Side-chain swaps in a minibinder against an Actinomycetota nitroreductase

Target nitroreductase: MKKTAETSTPLLTELAERWSPRAYDNTYELSKAELTAVLEAGRWAPSANNLQPWRFSVVTRGEELHTAIIEQAMSGFNAAWVPNASHIIFISVPAVNQDGNPYPIAWFDAGLAAQNMMVQAQALGLSTHPISGYNHEVVTKLLGLEQDRNSIAAVVLGKQGDMSGLPVPAQEREVAPRTRLSLDEIVLHGLN

Starting minibinder: GVEDMTLDELEVAAKEALANFFAARARHRADPGDPELTKGQQRAFLRLRAVVMEGHKRDPERFAEHNKALNAITEILLDEEN

Structure prediction before any mutation:
């Protein structure tokens, strides 16, 4: 199912078409080439001073770690649909910079990497859904991440599937039109 | 699974699953960091979904109230996930 963005000027196909489904084909296994291409896109994101603060933890459907994360860290609706996707890519960054100070630009850099991965997945005919609705402390522990890292968010990755297994409210969100604030609302200066 | 249950069995299971979900949810909300309580709410929701969706598929009128409850719970959980 396509949900192409309604734009005032043409966009790259992948930017216009990428959206965040919850219905995934639970039999689809990404090839190593597909997974590598997605991660490579994240690797080539720009970052402040080229410090590349992002680190990726790839959790694959079928492994014990995947089951543990679903069961122990996901209490909301994410537990009902995330298990169907092929992978969860958790993104972390250092909590502090090299001087020991707050490191908020690392969160911006992580967003650039996440979006690169999602656009690349779209180009491969795959689907993605960024999430943060899970217990980050539990995920950090299960992944064995050092305590000096912040868990940012995760990218759910797979092949879009049949929505009929979702409860009706989730199906309604799947088919709902996509909306955005107007350019006038988000461009605070300089477009006119 | 639920596909082998009769409509009478599904109705009994739906009542039980709904009660079990709210009990598991109350325990989880009292201690949201406990992985076993998180797992308990998750399992209770998945059971409720399986039973109610099967029953509603076969007999929408008979399972209408349970389906309303499932949909209301789904909305709550959707609002909490992000």
């Amino acid at each position: 199912m396509k949900k192409t963005a309604e734009t005032s000027t043409p966009l790259l196909t992948e930017l216009a078409e990428r959206w965040s489904p919850r219905a995934y084909d639970n039999t689809y296994e990404l090839s190593k080439a597909e997974l590598t291409a997605v991660l490579e896109a994240g690797r080539w994101a720009p970052s402040a001073n080229n410090l590349q603060p992002w680190r990726f933890s790839v959790v694959t459907r079928g492994e014990e770690l995947h089951t543990a994360i679903i069961e122990q860290a996901m209490s909301g609706f994410n537990a009902a649909w995330v298990p169907n996707a092929s992978h969860i890519i958790f993104i972390s960054v250092p909590a502090v910079n090299q001087d020991g100070n707050p490191y908020p630009i690392a969160w911006f850099d992580a967003g650039l990497a996440a979006q690169n991965m999602m656009v690349q997945a779209q180009a491969l005919g795959l689907s993605t859904h960024p999430i943060s609705g899970y217990n980050h402390e539990v995920v950090t522990k299960l992944l064995g991440l050092e305590q000096d890292r912040n868990s940012i968010a995760a990218v759910v990755l797979g092949k879009q599937g049949d929505m009929s297994g979702l409860p009706v409210p989730a199906q309604e969100r799947e088919v709902a039109p996509r909306t955005r604030l107007s350019l006038d609302e988000i461009v605070l200066h300089g477009l006119n | 699974g639920v596909e082998d249950m009769t409509l009478d069995e599904l109705e009994v299971a739906a009542k039980e699953a709904l009660a079990n979900f709210f009990a598991a949810r109350a325990r989880h909300r009292a201690d949201p960091g406990d992985p076993e309580l998180t797992k308990g709410q998750q399992r209770a929701f998945l059971r409720l979904r399986a039973v109610v969706m099967e029953g509603h598929k076969r007999d929408p009128e008979r399972f209408a109230e349970h389906n309303k409850a499932l949909n209301a719970i789904t909305e709550i959980l959707l609002d909490e996930e992000n």

All structures and binding outcomes here are computed, not measured.

Trial 1. True or false: compared with the starting design, our baseline, the binder swaps P32→A and M53→R change predicted binding very little.

Prediction: False; binding deteriorates. M53, on binder helix 2, lies against target G165, L166 and P167, while loop residue P32 has no stable contact. The variant cannot be placed reliably, but a charged arginine may suit that nonpolar patch poorly.

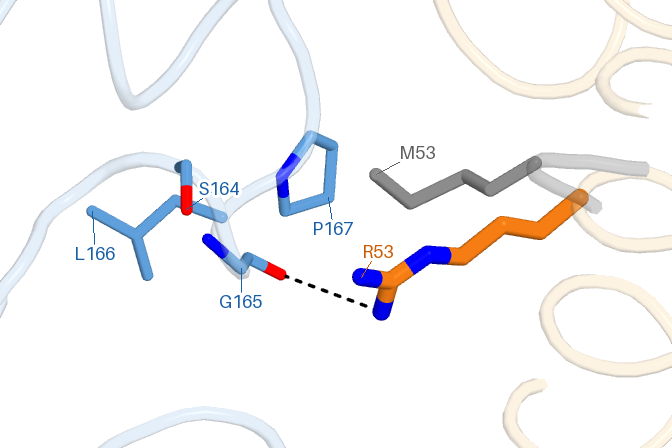
M53→R beside target S164 to P167, with the old side chain gray, the new one orange and target residues blue. These views use one predicted model apiece and draw its polar contacts as dashes; only those that persist from model to model count as bonds in the text.

Trial 2. Would a variant with P35→V, T38→G and L78→Q be expected to lose grip on the target?

Prediction: Yes, its grip loosens. On helix 2, P35 touches target Q72 and T38 touches target S75. L78, on helix 3, nestles among target R22, F77, P169, A170 and R173. The new binding position is uncertain, though glutamine may fill that site less well and glycine may weaken the helix.

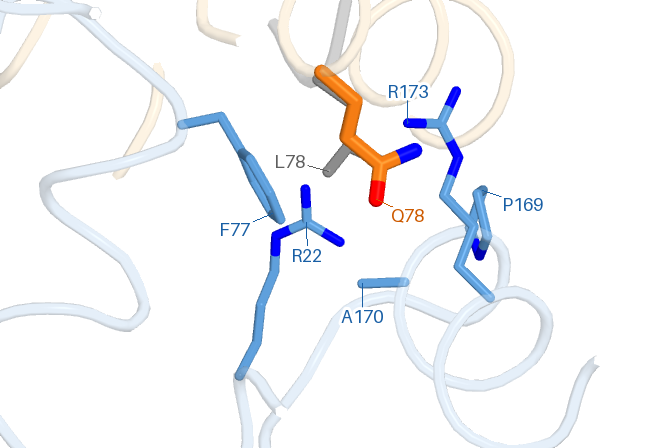
L78→Q with target R22, F77, P169, A170 and R173.

Trial 3. I only have budget for variants predicted to improve binding. Does N71→V with L77→N qualify?

Prediction: It doesn't; binding goes down. Both sit on helix 3, where N71 touches target P169, and L77 rests on target G76 and F77 with a backbone hydrogen bond to the latter. No dependable complex emerges, but asparagine is plausibly too small and polar to replace the leucine.

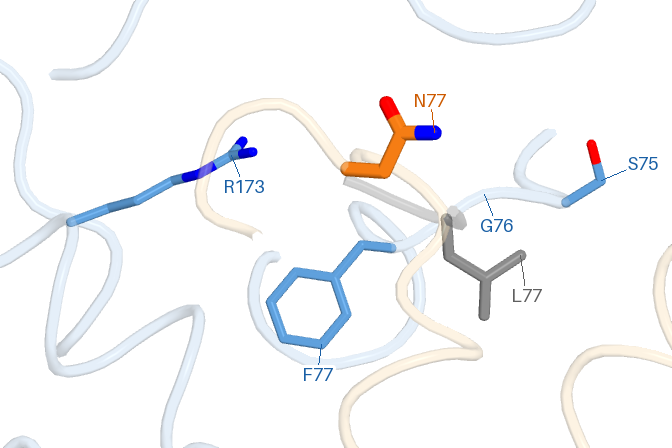
L77→N, overlaid on the earlier design's pose, with target S75, G76, F77 and R173.

Trial 4. Should T38→S, R43→N and E81→N together be considered a predicted downgrade from the baseline?

Prediction: Yes, a downgrade. T38 loses a methyl group near target S75, and R43, also on helix 2, has no lasting contact here. E81, on helix 3, forms a salt bridge with target R22, touches target N78 and hydrogen-bonds to target W81. Neutral asparagine cannot keep the bridge, but with the variant's placement uncertain, the cause stays open.

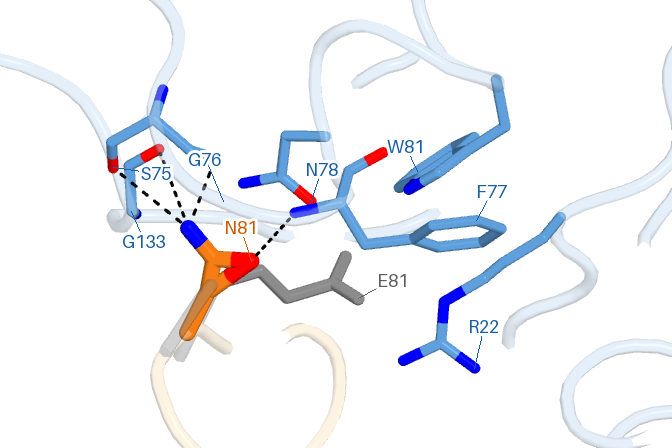
E81→N with target residues including R22, N78 and W81.

Trial 5. True or false: F22→V with R49→M changes predicted binding very little.

Prediction: False; binding improves greatly. On helix 2, R49 hydrogen-bonds to the backbone of target A80 and touches target P167. M49 gives up the bond and lies against both, while binder T38 gains contact with target Q72. An uncharged, flexible chain may suit this nonpolar surface better. Position 22, on helix 1, makes no regular contact either way, yet could contribute indirectly. Both swaps enter the baseline.

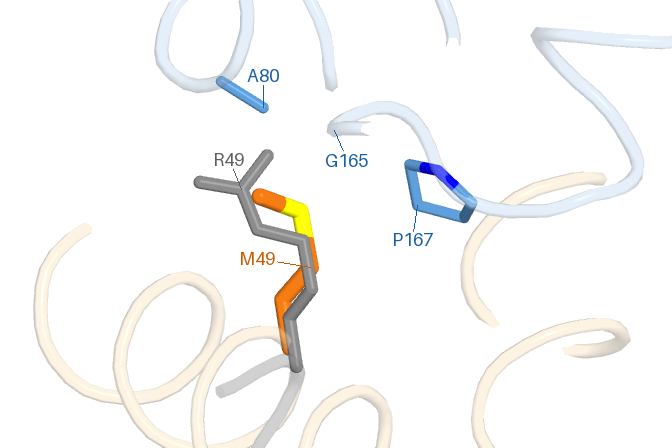
R49→M with target A80, G165 and P167.

Trial 6. If M53→E, T74→M and E75→R were made, would the modelled grip weaken?

Prediction: Yes, it loosens sharply. E53 only grazes target P167, giving up methionine's wider contact. On helix 3, M74 keeps threonine's partners, target F77, P167 and P169, and R75 trades a salt bridge with target R173 for one with target E172. Elsewhere, binder K39 loses its bridge to target E71, and L77 and L78 lose some packing. A few new contacts apparently fail to compensate.

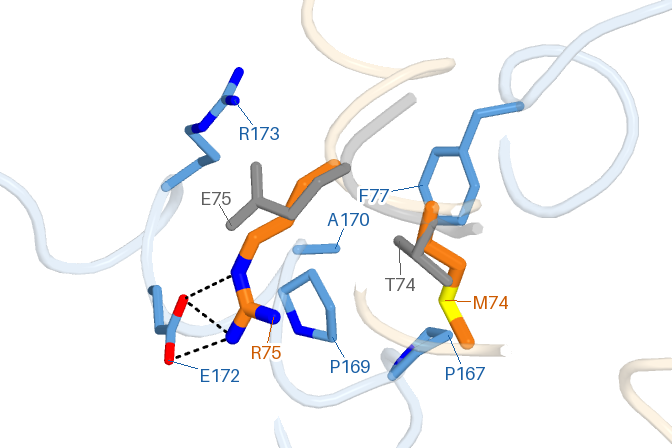
T74→M and E75→R with target F77, P167, P169, A170, E172 and R173.

Trial 7. Only predicted improvements fit my budget. Does the combination M53→S, N71→Y and E75→N qualify?

Prediction: It doesn't; binding drops steeply. The variant finds no reliable position, so any explanation is tentative. Serine is probably too short to cover target G165 to P167, tyrosine adds bulk beside target P169, and asparagine lacks the charge that pairs E75 with target R173.

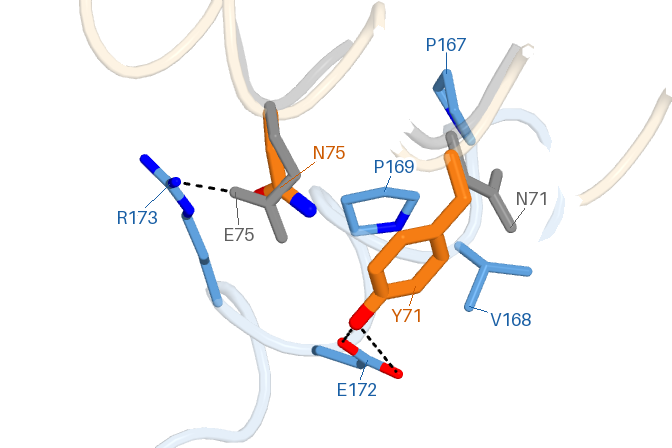
N71→Y and E75→N with target P167, V168, P169, E172 and R173.

Trial 8. We would like to know whether L46→A with M53→Q is a predicted downgrade.

Prediction: Yes, a downgrade. L46, on helix 2, rests on target A80; alanine no longer reaches it, and binder M49 loses that contact too. Q53 replaces methionine's packing with a hydrogen bond to the backbone of target G165, which seemingly cannot repay the lost nonpolar contact.

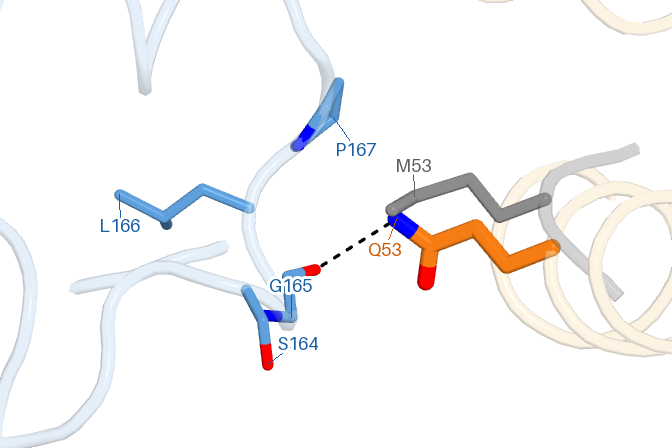
M53→Q with target S164, G165, L166 and P167.

Trial 9. True or false: R29→D, E75→D and E81→D together change predicted binding very little.

Prediction: True. Position 29, on helix 1, stays out of contact. The shorter D75 still touches target P169 but loses both the bridge to target R173 and the repulsion from target E172. D81 gives up target R22 and W81, instead lying along target G76 to N78 and hydrogen-bonding to the backbone of F77 and N78. Gains and losses may cancel, and the baseline stays.

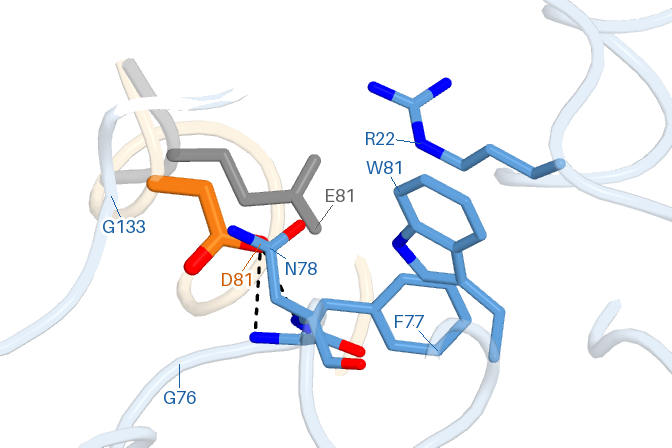
E81→D with target R22, G76, F77, N78, W81 and G133.

Trial 10. Would G33→K, R43→M and L77→A be expected to cost the binder grip?

Prediction: Yes, a great deal. Loop residue G33 only brushes target N135, whereas K33 forms a salt bridge with target E137. However, M43 loses the bridge that R43 makes to target E71 in this baseline, and the small A77 keeps target F77 but loses G76. Binder Q42 also loses its hydrogen bond to the backbone of target M74. The losses appear to outweigh the new charge pair.

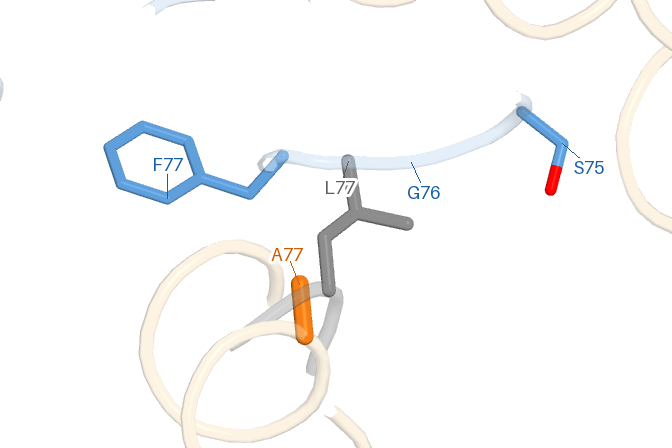
L77→A with target S75, G76 and F77.

Trial 11. I can fund only predicted gains. Do H28→T, M53→Y and E75→W make the cut?

Prediction: They don't; binding falls substantially. H28, on helix 1, touches target S75, which threonine may not reach. Rigid rings replace the flexible M53 beside target P167 and the acidic E75 beside target R173. They may fit badly, though there is no trustworthy complex to check.

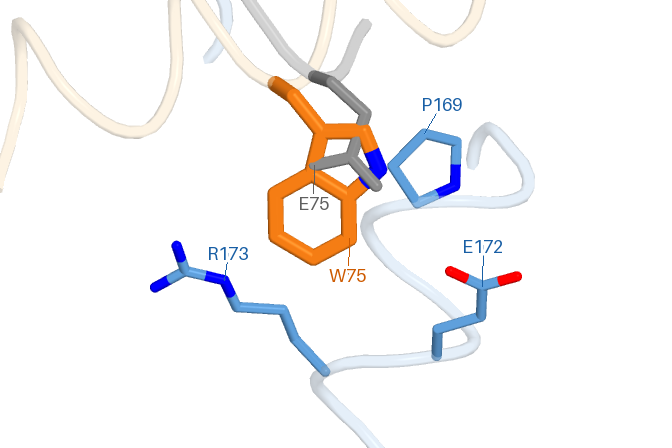
E75→W with target P169, E172 and R173.

Trial 12. Should the R25→M, Q42→N and N67→D variant count as a predicted downgrade?

Prediction: No, an upgrade. On helix 2, Q42 hydrogen-bonds to the backbone of target I70 and M74. The shorter N42 keeps both bonds and adds one to the backbone of target E71, still touching target A79 but no longer packing against I70 or E71. Binder P35 gains target V138 and R43 settles against target E71, while K39 loses its salt bridge and M49 loses target A80. The shorter amide may fit this backbone better, but positions 25 (helix 1) and 67 (helix 3), though out of contact, could share the credit. All three swaps join the baseline.

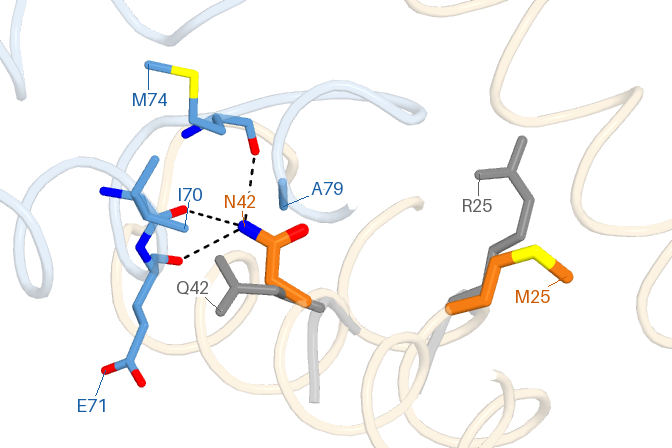
Q42→N and R25→M, with target I70, E71, M74 and A79.

Trial 13. True or false: P35→L with D79→E leaves predicted binding nearly unchanged.

Prediction: False; binding deteriorates. L35 keeps target V138 but loses Q72, and binder T38 slips off target A73. On helix 3, D79 pairs with target R173, whereas E79 makes no lasting contact despite the same charge. Side-chain length and shape seem to matter here.

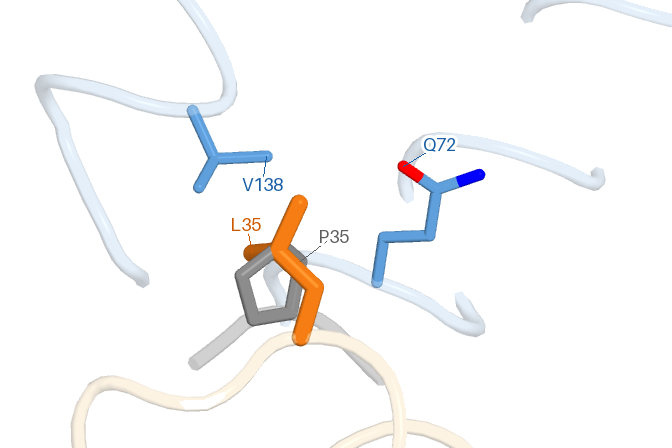
P35→L with target Q72 and V138.

Trial 14. If K39→D and E81→D were made, would the modelled binder lose grip?

Prediction: Yes, its grip loosens greatly. D39 keeps lysine's packing and backbone hydrogen bond with target E71 but sets acid against acid, and binder R43 loses its packing there. D81 gives up target R22 and W81 and only skims target S75 and N78. Since E81→D appears in the neutral trial 9, repulsion at 39 is the likelier cause, though D81 also makes poorer contacts this time.

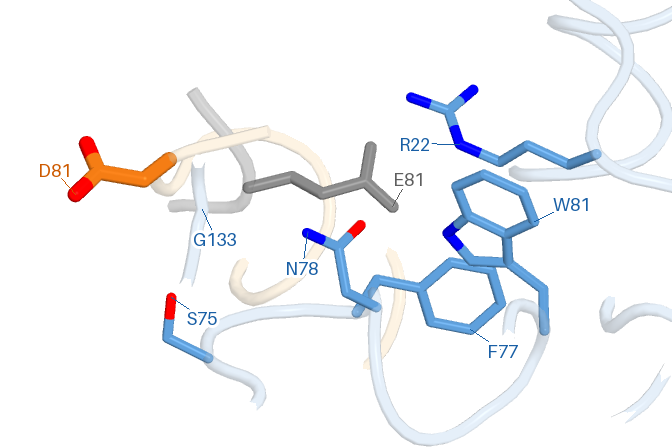
E81→D with target R22, S75, F77, N78, W81 and G133.

Trial 15. My budget covers only predicted improvements. Does P35→V with L46→A and M53→Q qualify?

Prediction: It doesn't; binding goes down. V35 preserves proline's contacts with target Q72 and V138. As in trial 8, A46 loses target A80 and Q53 exchanges packing for a hydrogen bond to target G165. The repeat points to this pair without separating the two.

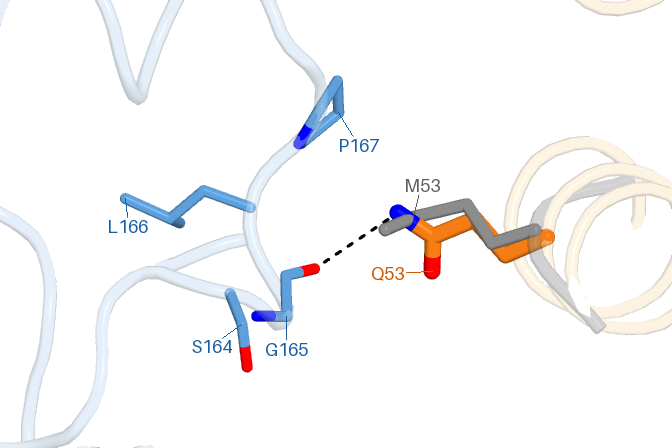
M53→Q with target S164 to P167.

Trial 16. We would like to know whether N71→F with E81→T is a predicted step down.

Prediction: Yes, a downgrade. F71 extends asparagine's contact with target P169 to V168 and E172, but binder E75 loses its bridge to target R173. Short, neutral T81 touches only target N78, abandoning R22, F77 and W81. The ring's extra contact apparently does not cover these losses.

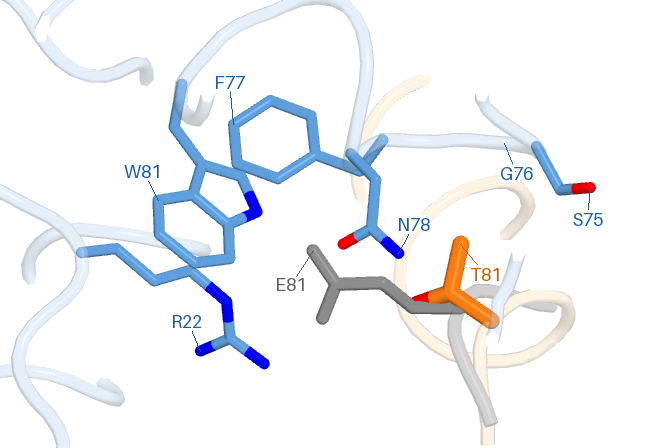
E81→T with target residues including R22, F77, N78 and W81.

Trial 17. True or false: L46→Y, M49→Y and L78→V together barely change predicted binding.

Prediction: False; binding deteriorates badly, and the variant's position is unresolved. The tyrosines may crowd target A80 and P167, where L46 and M49 respectively sit, and valine may underfill leucine's site among target F77, P169 and A170.

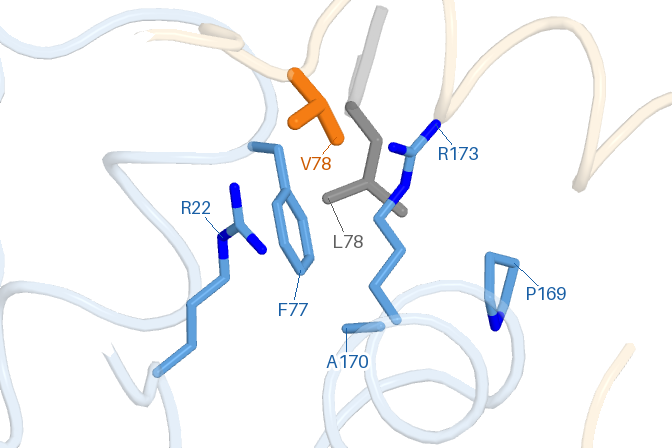
L78→V with target R22, F77, P169, A170 and R173.

Trial 18. Would G33→N, P35→Y and K39→L be expected to loosen the binder's hold?

Prediction: Yes, considerably. N33 loses glycine's faint contacts with target N135 and V138. Y35 leaves target Q72 and V138 for A73 and N135, hydrogen-bonding to the backbone of target A73 and M74. L39 moves from target E71 to Q72, losing a backbone hydrogen bond, and binder T38 loses target A73. The bulky ring may push this end of helix 2 out of place.

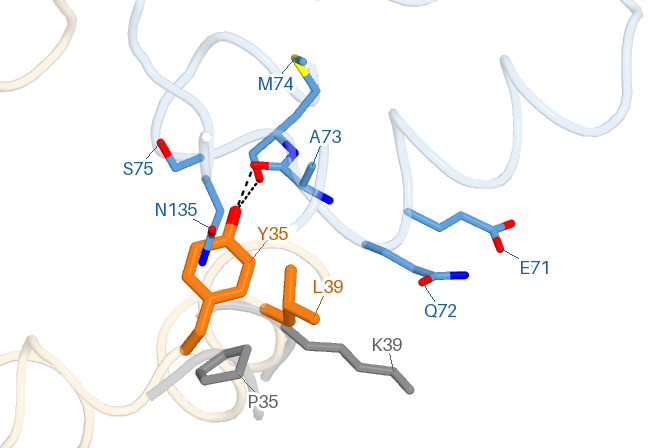
P35→Y and K39→L, with the old binder overlaid on the new pose, beside target E71 to S75 and N135.

The best design is that of trial 12, carrying F22→V, R25→M, Q42→N, R49→M and N67→D. Its interface is modelled with confidence, and it is predicted to bind far better than the start.

Final minibinder: GVEDMTLDELEVAAKEALANFVAAMARHRADPGDPELTKGQNRAFLRLMAVVMEGHKRDPERFAEHDKALNAITEILLDEEN

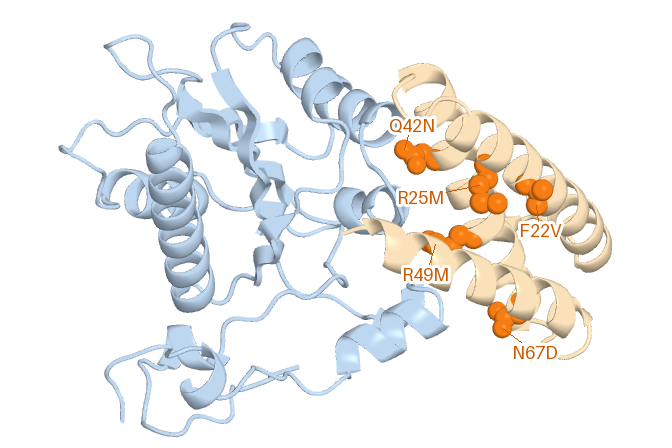
The final complex, with the target pale blue, the binder pale orange and side chains that differ from the start as orange spheres.

The predictions favor an interface carried by binder helices 2 and 3, though every trial combines swaps, so single-position preferences remain inferences. Its core is nonpolar: F45, L46, M49 and M53 cover target F77, A80 and G165 to P167, while T74, L77 and L78 gather around target F77 and P169. A short amide at 42 suits the backbone of target I70, E71 and M74, and a compact residue at 35 suits target Q72 and V138.

At the edges, the predictions favor basic residues at 39 and 43 near target E71, and acids at 75, 79 and 81 facing target R173 and R22, although the bridges at 75 and 81 are not always needed. They argue against polar or charged residues at 53, smaller residues at 46, 77 and 78, an acid at 39, and new aromatic rings at 35, 46, 49, 53, 71 and 75.